# Reading a nanobody interface through its replacements

The target is an HTH cro/C1-type domain-containing protein from Bacillaceae, possibly just one domain of it: MHALDYFFSLWKLKNKDVAEYLGIPAPQINDWKKGRRPIPKHHLEKLCELFNIPKEKSYLLQKESLTKIDRLEIEIILYKAKLKNFVEGDDEQINKAIRMNFEAYIAACERNIEALKVLKQLEDELFGCSHVPQLFYKNLEKVKCLIEEIKNGM

The starting binder is a 120-residue nanobody (VHH): QVQLQESGGGLVQAGGSLRLSCAASGSIEDALVSGWYRQAPGKQRELVAAILNNGQKFYANSVKGRFTISRDNAANTVYLQMNSLKPEDTAVYYCNVLTEGIGFRLEEYWGQGTQVTVSS

Modelled complex:
């Protein structure tokens, strides 16, 4: 699944909506989604404006497949856009609850990203010694012990 | 566009119960907030109860413990169960739905209202 499919799904946009925004024929968007050609820079800039994507994260739009971390980062971008464009309704308590719920979701995404990065480091360390069986199994036992400690609530 | 139609209002004696229904013409599954407001003669419209898409519920202090809000996404309907009704609950009750439109701006929809009258 191309990143554009995920962005469009989350923003509830169709190819035609985005094609109209960019001023291009809708079939051109399918070429990008299928990976037949990259998104041109000037269209990338417009898409970043549309999706509220920070400049340093524009690379997300070009990805032909998404990692778990990529999906969480896109969801953070989504909820930041919701907060930026939020127009308050009549009830202050409800407005506050909505903002707190969006912020809590962002925080949860950030915690999950941090955990996934730590797990990736553990994976790299463990399999980095897989060619030395005695060391690999020694380290694997450490990981098993840690898992048991977590299960027991420490 | 979402159209909202309230039903279930009427005349009831104090201590009685009514169940209000708000049927939506389209899906309300992704509505950010669904709720009920009421307006008595000569007073401002006030929030009675609301339910957010995550299930969080809010009630006016005057109705806590007596009223229960719920939502049935499959039926596109929001309910207000009103128990232990008092004469001061007499008002027109309005269904309200807040959705996210283009650019995540809130779009607000209101029903026509249903009269609730509580006699002594």
């Amino acid at each position: 699944m191309h990143a554009l499919d995920y962005f469009f799904s989350l923003w509830k946009l169709k190819n035609k909506d985005v094609a109209e925004y960019l001023g291009i024929p809708a079939p051109q968007i399918n070429d990008w989604k299928k990976g037949r050609r990259p998104i041109p820079k000037h269209h990338l800039e417009k898409l970043c404006e549309l999706f509220n994507i920070p400049k340093e994260k524009s690379y997300l739009l070009q990805k032909e497949s998404l990692t778990k971390i990529d999906r969480l980062e896109i969801e953070i971008i989504l909820y930041k856009a919701k907060l930026k464009n939020f127009v308050e309704g009549d009830d202050e308590q409800i407005n506050k609850a909505i903002r707190m719920n969006f912020e809590a979701y962002i925080a949860a995404c950030e915690r999950n990203i941090e955990a996934l990065k730590v797990l990736k480091q553990l994976e790299d360390e463990l399999f980095g010694c897989s060619h030395v069986p005695q060391l690999f199994y020694k380290n694997l036992e450490k990981v098993k012990c840690l898992i048991e400690e977590i299960k027991n609530g420490m | 566009q979402v159209q909202l139609q309230e039903s279930g209002g009427g005349l009831v004696q104090a201590g009685g119960s009514l169940r209000l229904s708000c049927a939506a013409s389209g899906s309300i599954e992704d509505a950010l907030v669904s709720g009920w407001y009421r307006q008595a003669p000569g007073k401002q419209r006030e929030l009675v109860a609301a339910i957010l898409n995550n299930g969080q519920k809010f009630y006016a202090n005057s109705v806590k413990g007596r009223f229960t809000i719920s939502r049935d996404n499959a039926a596109n309907t929001v309910y207000l169960q009103m128990n232990s009704l008092k004469p001061e609950d007499t008002a027109v009750y309005y269904c309200n739905v807040l959705t996210e439109g283009i650019g995540f701006r809130l779009e607000e929809y209101w029903g026509q209202g249903t009269q609730v009258t509580v006699s002594s």

Residues are numbered sequentially along each chain, not by an antibody scheme. Every structure and binding outcome here comes from computation rather than experiment.

The site is largely helical. Target Ile94, Ala97, Ile98 and Phe102 form a nonpolar surface that meets the binder's CDR1 and CDR2 loops, with Asn101 offering hydrogen bonds. The CDR3 loop covers target Trp11, Leu78, Ala81, Asn85, Phe86 and Val87. Two target lysines, Lys12 and Lys82, pair with acidic binder residues.

Each variant is made from, and compared with, the reference: the best design so far, initially the starting binder. All replacements are in the binder.

## 1. Leu52Arg/Leu106Phe

Leu52 in CDR2 grazes target Ile94, Ala97, Ile98 and Asn101, while Leu106 in CDR3 rests on target Phe86. Consider Leu52Arg/Leu106Phe. Does it raise, lower or preserve predicted binding?

Result: It lowers it sharply, and the reference stays. The binder cannot be placed reliably, so its new contacts are unknown. One plausible cause is the cost of burying arginine's charge against a mostly nonpolar surface.

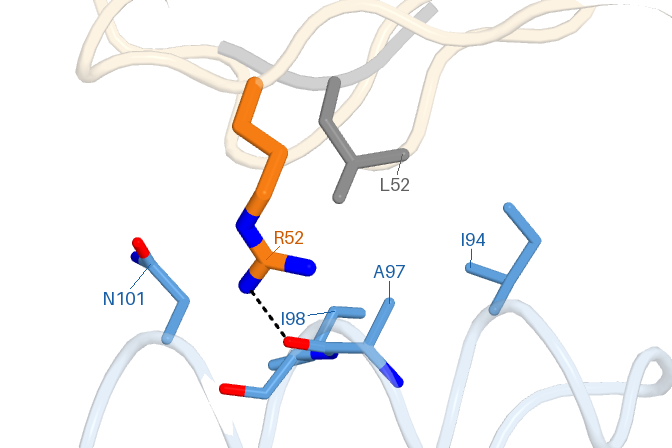
Leu52Arg, with the old side chain gray, the new one orange, and target Ile94, Ala97, Ile98 and Asn101 blue. The close-ups each come from a single predicted structure, whose polar contacts are dashed; the text follows the consensus of the predictions, so the two can differ.

## 2. Leu52Ile/Glu100Arg

Leu52 skims the target helix around Ile98, and Glu100 in CDR3 forms a salt bridge with target Lys82. If the Leu52Ile/Glu100Arg variant were made, would it lose grip?

Result: Yes, its predicted grip loosens greatly, and it is set aside. No dependable binding arrangement emerges. Arginine may repel the lysine that glutamate attracted, though the isoleucine could also contribute.

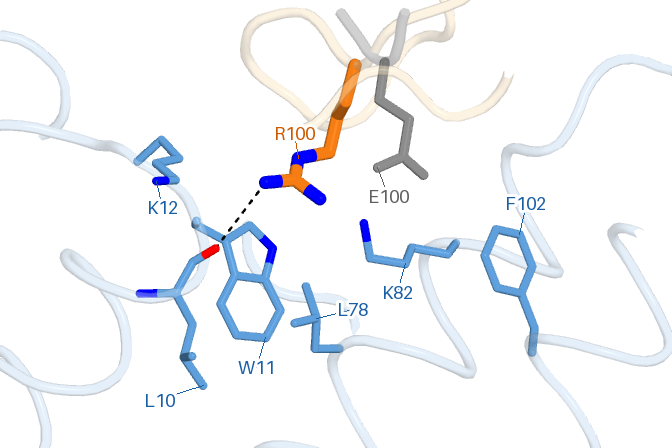
Glu100Arg among target residues including Trp11, Lys12, Lys82 and Phe102.

## 3. Asp30Glu/Ala50Leu

Asp30 in CDR1 forms a salt bridge with target Lys12, and Ala50 in CDR2 just reaches target Ile94. Does Asp30Glu/Ala50Leu make a better or a worse binder?

Result: A far worse one, by prediction, so neither replacement is kept. The modelled complex is too uncertain to read. Since glutamate preserves the charge, crowding by the larger leucine is a reasonable suspicion.

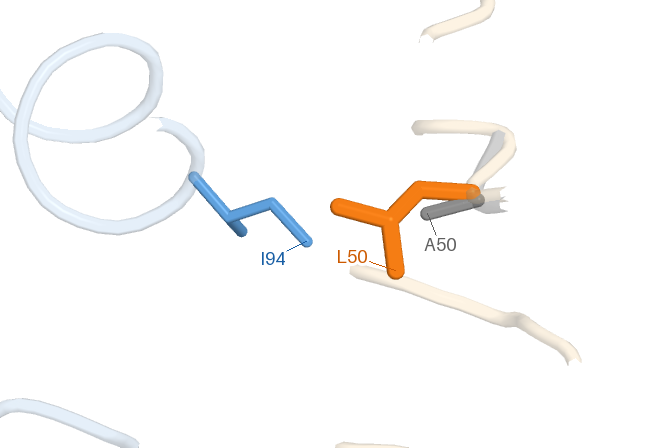
Ala50Leu beside target Ile94, with the variant overlaid on the reference's pose.

## 4. Asn54Ser

Asn54 in CDR2 makes only glancing contact with target Asn101. Consider Asn54Ser. Does it raise, lower or preserve binding?

Result: It roughly preserves predicted binding, and the reference keeps Asn54. The serine hydrogen-bonds to target Asn101, but such a bond may gain little when it merely replaces bonds to water.

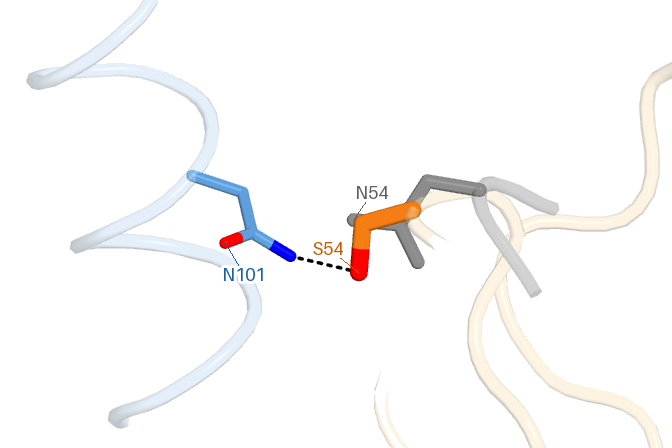
Asn54Ser next to target Asn101.

## 5. Leu32Ile/Leu52Ile

Leu32 in CDR1 lies against target Ile98 and Phe102, and Leu52 brushes the same helix. Would Leu32Ile/Leu52Ile lose grip?

Result: Yes, its modelled grip loosens, and the reference stands. Both isoleucines keep the leucines' partners. Target Asn101 trades its hydrogen bond with binder Gln56 for one with Asn53, and gains contact with binder Asn54. These contacts do not clearly explain the loss, although isoleucine's branch near the backbone may fit less well.

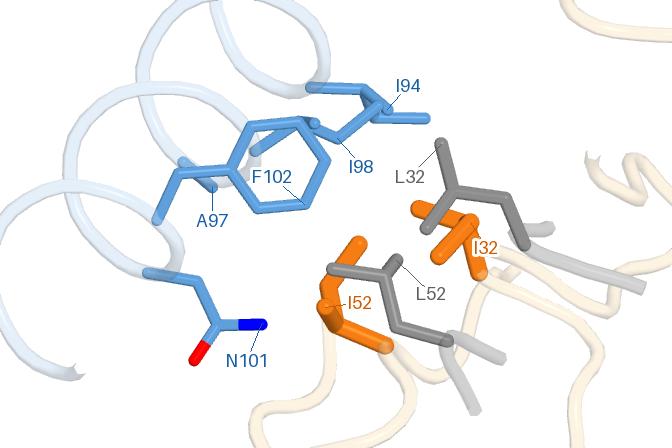
Leu32Ile/Leu52Ile with target Ile94, Ala97, Ile98, Asn101 and Phe102.

## 6. Leu106Phe

Leu106 sits against target Phe86. Can you judge whether Leu106Phe alone gives a better or a worse binder?

Result: Neither; predicted binding stays comparable, and Leu106 remains. The ring reaches target Lys82, Asn85 and Phe102 as well as Phe86, while binder Gln56 loses its hydrogen bond. Broader contact brings no clear benefit, but the tolerance points to Leu52Arg as the likely problem in variant 1.

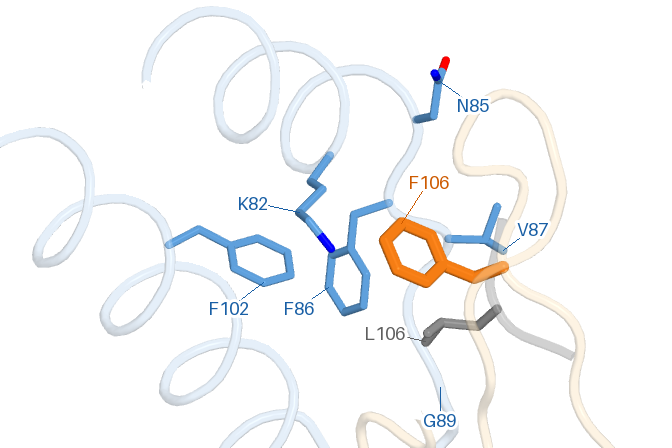
Leu106Phe amid target residues including Lys82, Asn85, Phe86 and Phe102.

## 7. Asp30Asn/Leu52Val

Asp30 pairs with target Lys12, and Leu52 lightly meets the target helix from Ile94 to Asn101. Consider Asp30Asn/Leu52Val. Does binding rise, fall or hold?

Result: Predicted binding falls, and the variant is dropped. Neutral Asn30 has no lasting partner, and the shorter Val52 only grazes target Ala97. Binder Ala50 and Asn53 gain contacts, while Leu32, Gln56 and Gly103 lose some. Either the missing salt bridge or the reduced nonpolar reach could be responsible.

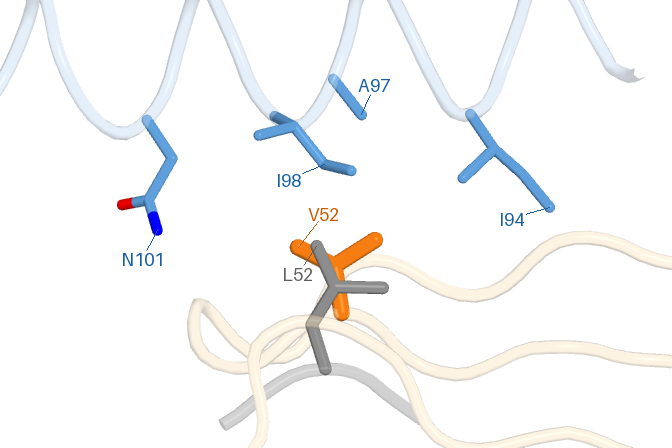
Leu52Val facing target Ile94, Ala97, Ile98 and Asn101.

## 8. Phe104Leu/Leu106Ala

In CDR3, Phe104 nestles among target Trp11, Leu78, Ala81 and Lys82, and Leu106 rests on target Phe86. If Phe104Leu/Leu106Ala were made, would it lose grip?

Result: No, its predicted grip tightens, and it becomes the reference. Leu104 retains target Trp11, Leu78 and Ala81, and Ala106 meets target Val87. Hydrogen bonds now join the backbones of binder Gly103 and target Trp11, and the backbone of binder Glu100 to target Lys12. Binder Leu52 takes over from Leu32 on target Ile98, while hydrogen bonds to target Asn85 and Asn101 disappear. Smaller side chains may let CDR3 settle against Trp11 and Lys12, but neither replacement can take sole credit.

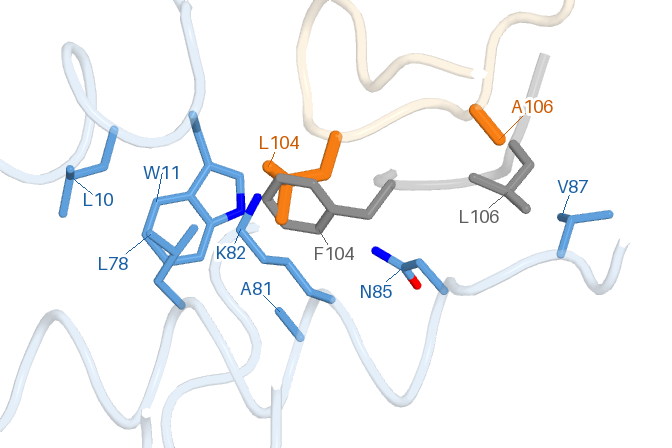
Phe104Leu/Leu106Ala with target residues including Trp11, Leu78, Ala81, Lys82 and Val87.

## 9. Asp30Trp/Phe58Gln

In this reference Asp30 has no consistent partner, while Phe58 in CDR2 covers target Gln93, Ile94 and Ala97. Is Asp30Trp/Phe58Gln a better or a worse binder?

Result: A worse one, as computed, so it is not kept. Trp30 finds no stable contact, and Gln58 only skims what the ring covered. Binder Tyr37 and Ala50 gain contacts, but binder Glu108 approaches the similarly charged target Asp90. Losing the aromatic cover on the helix is a likely cost.

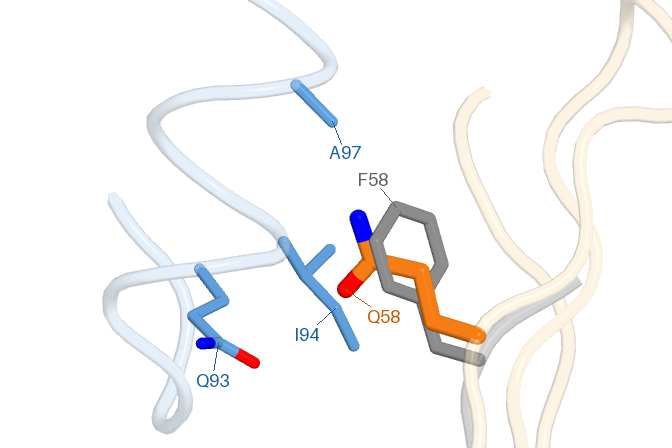
Phe58Gln over target Gln93, Ile94 and Ala97.

## 10. Ile102Pro/Ala106Leu

Binder Ile102 in CDR3 brushes target Trp11, Lys12 and Leu13, and Ala106 contacts target Val87. Consider Ile102Pro/Ala106Leu. Does it raise, lower or preserve binding?

Result: It raises predicted binding, and both replacements enter the reference. The restored Leu106 spans target Phe86 and Val87, while Pro102 keeps the same light contacts as isoleucine. The gain could reflect fuller nonpolar packing, a loop stiffened by proline, or both.

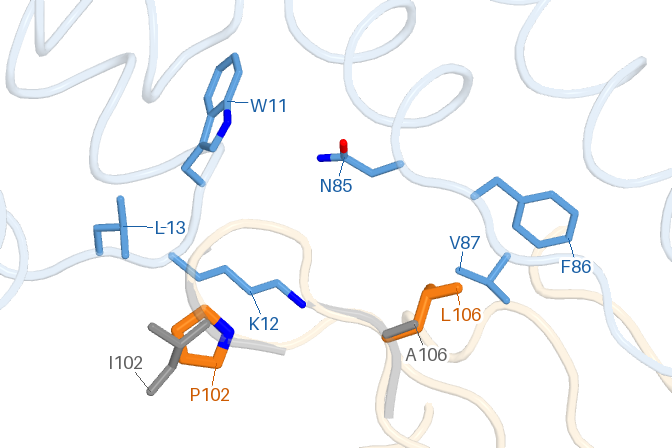
Ile102Pro/Ala106Leu with target Trp11, Lys12, Leu13, Asn85, Phe86 and Val87.

## 11. Gln56Arg

Gln56 in CDR2 now only grazes target Ala97 and Asn101. Would the Gln56Arg variant lose grip?

Result: Yes, its expected grip loosens, so Gln56 stays. Arginine keeps just a faint contact with target Ala97. Binder Leu52 shifts from target Ile98 to Ala97, and binder Leu47 replaces Phe58 on target Ile94. The long, charged side chain seems to disturb its neighbors without finding a partner.

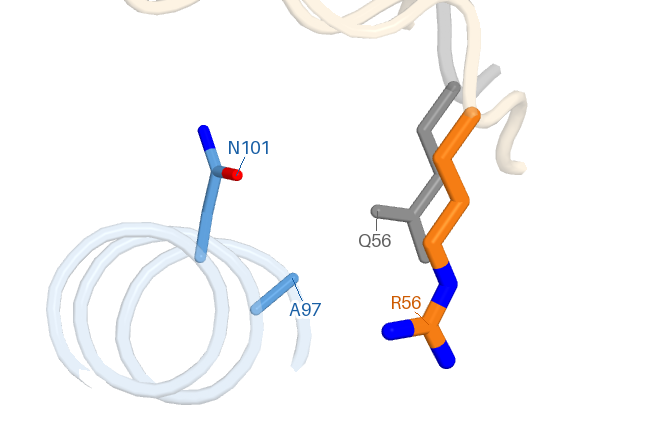
Gln56Arg near target Ala97 and Asn101.

## 12. Ala50Met/Gln56Leu

Ala50 lightly touches target Ile94, as Gln56 does target Ala97 and Asn101. Would you expect Ala50Met/Gln56Leu to be a better or a worse binder?

Result: A much worse one in the prediction, and it is discarded. Met50 presses on target Ile94, but Leu56 makes no lasting contact. Binder Leu47, Phe58 and Leu106 lose target Asp91, Ile94 and Val87, respectively. As in variant 3, bulk at position 50 may wedge the surfaces apart, though neither variant isolates it.

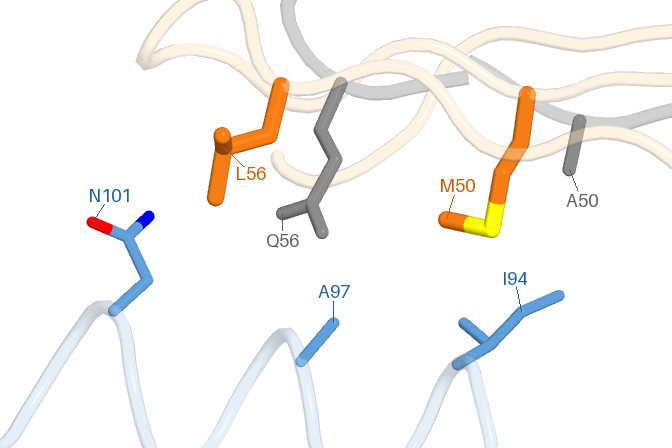
Ala50Met/Gln56Leu beside target Ile94, Ala97 and Asn101.

## 13. Gln56Asn/Leu104Phe

Gln56 skims target Ala97 and Asn101, and Leu104 sits against target Trp11, Leu78 and Ala81. Consider Gln56Asn/Leu104Phe. Does binding rise, fall or hold?

Result: Predicted binding falls steeply, leaving the reference unchanged. Asn56 has no steady partner, and Phe104 adds target Lys82. Binder Leu47, Leu52 and Asn53 gain contacts, but Gly103 loses its backbone bond to target Trp11, and Leu106 leaves target Val87. Read alongside variant 8, this suggests that the ring holds CDR3 out of its better position.

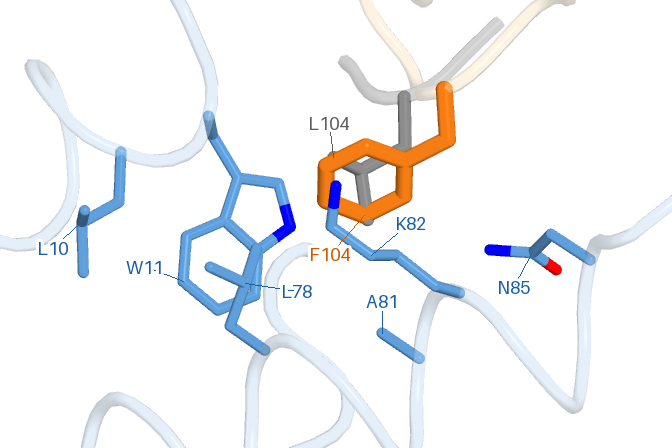
Leu104Phe among target Leu10, Trp11, Leu78, Ala81, Lys82 and Asn85.

## 14. Glu100Ser/Leu104Trp

Glu100 lies along target Lys82 and forms a salt bridge with it, while its backbone bonds to target Lys12. Leu104 meets target Trp11, Leu78 and Ala81. Would Glu100Ser/Leu104Trp lose grip?

Result: Yes, its modelled grip loosens drastically, and the reference holds. There is no trustworthy complex to inspect. Tryptophan may be too large for this spot, and serine may be too short to lie along Lys82.

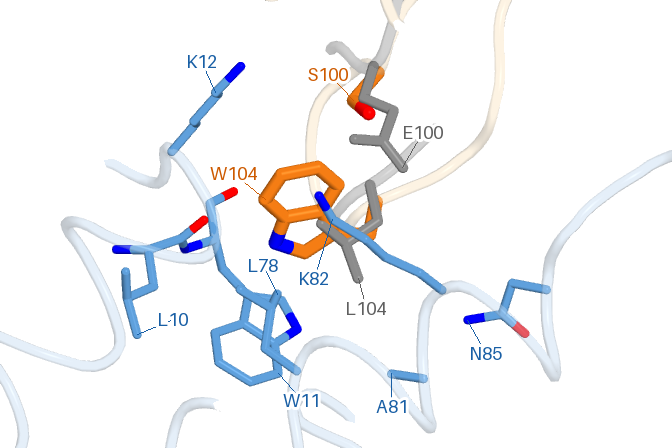
Glu100Ser/Leu104Trp with target residues including Trp11, Lys12, Leu78, Ala81 and Lys82.

## 15. Glu100Phe

Glu100 still pairs with target Lys82 and bonds through its backbone to target Lys12. Does Glu100Phe turn this into a better or a worse binder?

Result: A better predicted binder, and the new reference. Phe100 keeps the backbone bond and lies against target Lys82, Asn85 and Phe102. Binder Leu104 gains contact with Lys82 and a backbone hydrogen bond to Asn85. Lysine has a long nonpolar stem, and packing against it and its neighbors apparently outweighs the salt bridge.

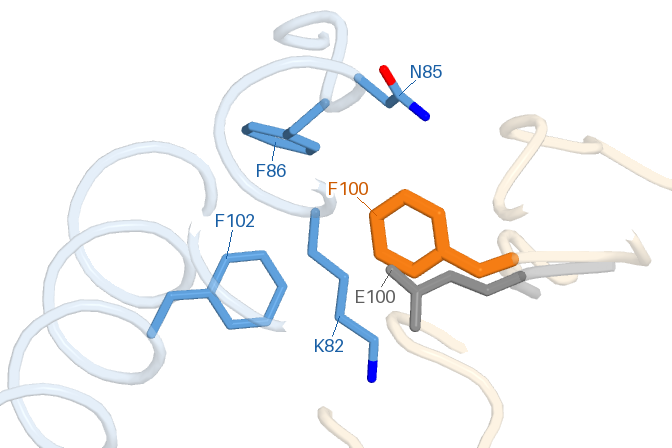
Glu100Phe with target Lys82, Asn85, Phe86 and Phe102.

## 16. Gly101Phe

Binder Gly101 in CDR3 just brushes target Trp11 and Lys12. Consider Gly101Phe. Does it raise, lower or preserve binding?

Result: It lowers computed binding, so glycine stays. The ring finds no consistent partner. Binder Pro102 now rests on target Lys12, but Phe100 loses its backbone bond to that residue. Glycine may permit a loop shape that phenylalanine disfavors.

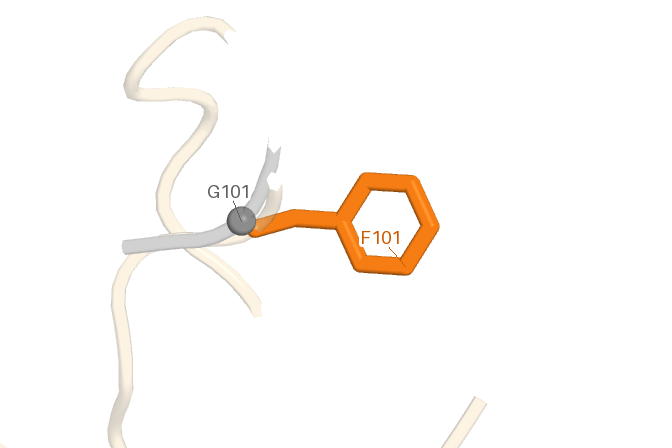
Gly101Phe, with no target residue near enough to be drawn.

## 17. Gln56Asn/Phe100Tyr

In this reference Gln56 again hydrogen-bonds to target Asn101. Phe100 contacts target Lys82, Asn85 and Phe102, with its backbone bonded to Lys12. Would Gln56Asn/Phe100Tyr lose grip?

Result: No, its predicted grip stays about the same, and the reference is retained. Tyr100 adds a hydrogen bond to the backbone of target Lys82 and keeps the old contacts except Asn85. Asn56 only grazes target Asn101, so gains and losses may cancel. The tolerance of Gln56Asn here makes Leu104Phe the likelier culprit in variant 13.

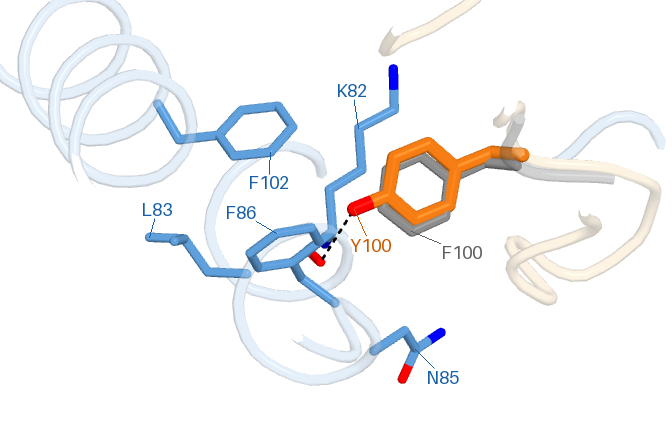
Phe100Tyr with target Lys82, Leu83, Asn85, Phe86 and Phe102.

## What the target wants from a binder

The best design carries Glu100Phe/Ile102Pro/Phe104Leu, has a confidently modelled interface, and is predicted to bind far better than the start: QVQLQESGGGLVQAGGSLRLSCAASGSIEDALVSGWYRQAPGKQRELVAAILNNGQKFYANSVKGRFTISRDNAANTVYLQMNSLKPEDTAVYYCNVLTFGPGLRLEEYWGQGTQVTVSS

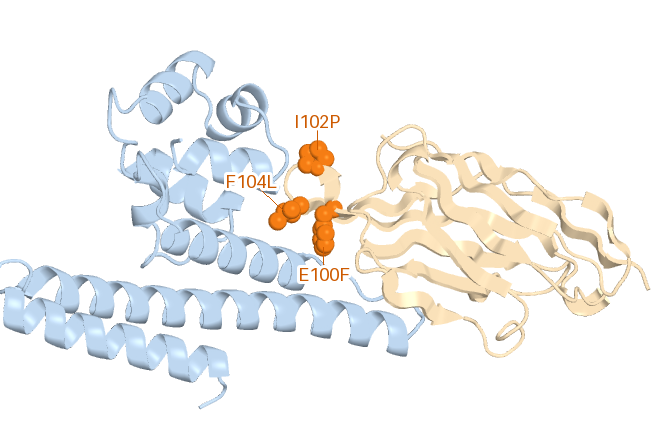
The final complex, with the target pale blue, the binder pale orange and the side chains that differ from the start as orange spheres.

The predictions favor a CDR3 that combines well-sized nonpolar side chains with backbone hydrogen bonds to target Trp11, Lys12 and Asn85. Binder position 100 does best with an aromatic ring against target Lys82 and Phe102, the only gain traced to a single replacement. Leucine appears to suit position 104, beside target Trp11, Leu78 and Ala81. Leu106 covers target Phe86 and Val87, and phenylalanine is tolerated there in the starting design. Binder Gly101, Pro102 and Gly103 probably support the loop's shape.

Along the target helix from Gln93 to Phe102, the favored design keeps nonpolar binder Leu32, Val33, Leu52 and Phe58, with neutral, polar Asn54 and Gln56 bonding to target Asn101. Binder Asp30 pairs with target Lys12, and framework Leu47 rests on target Asp91.

The predictions disfavor arginine at binder position 56 and phenylalanine at 101. Less certainly, because these replacements come in pairs, they argue against bulk at 50, large rings at 104, arginine at 100, and replacing Leu52 or Phe58.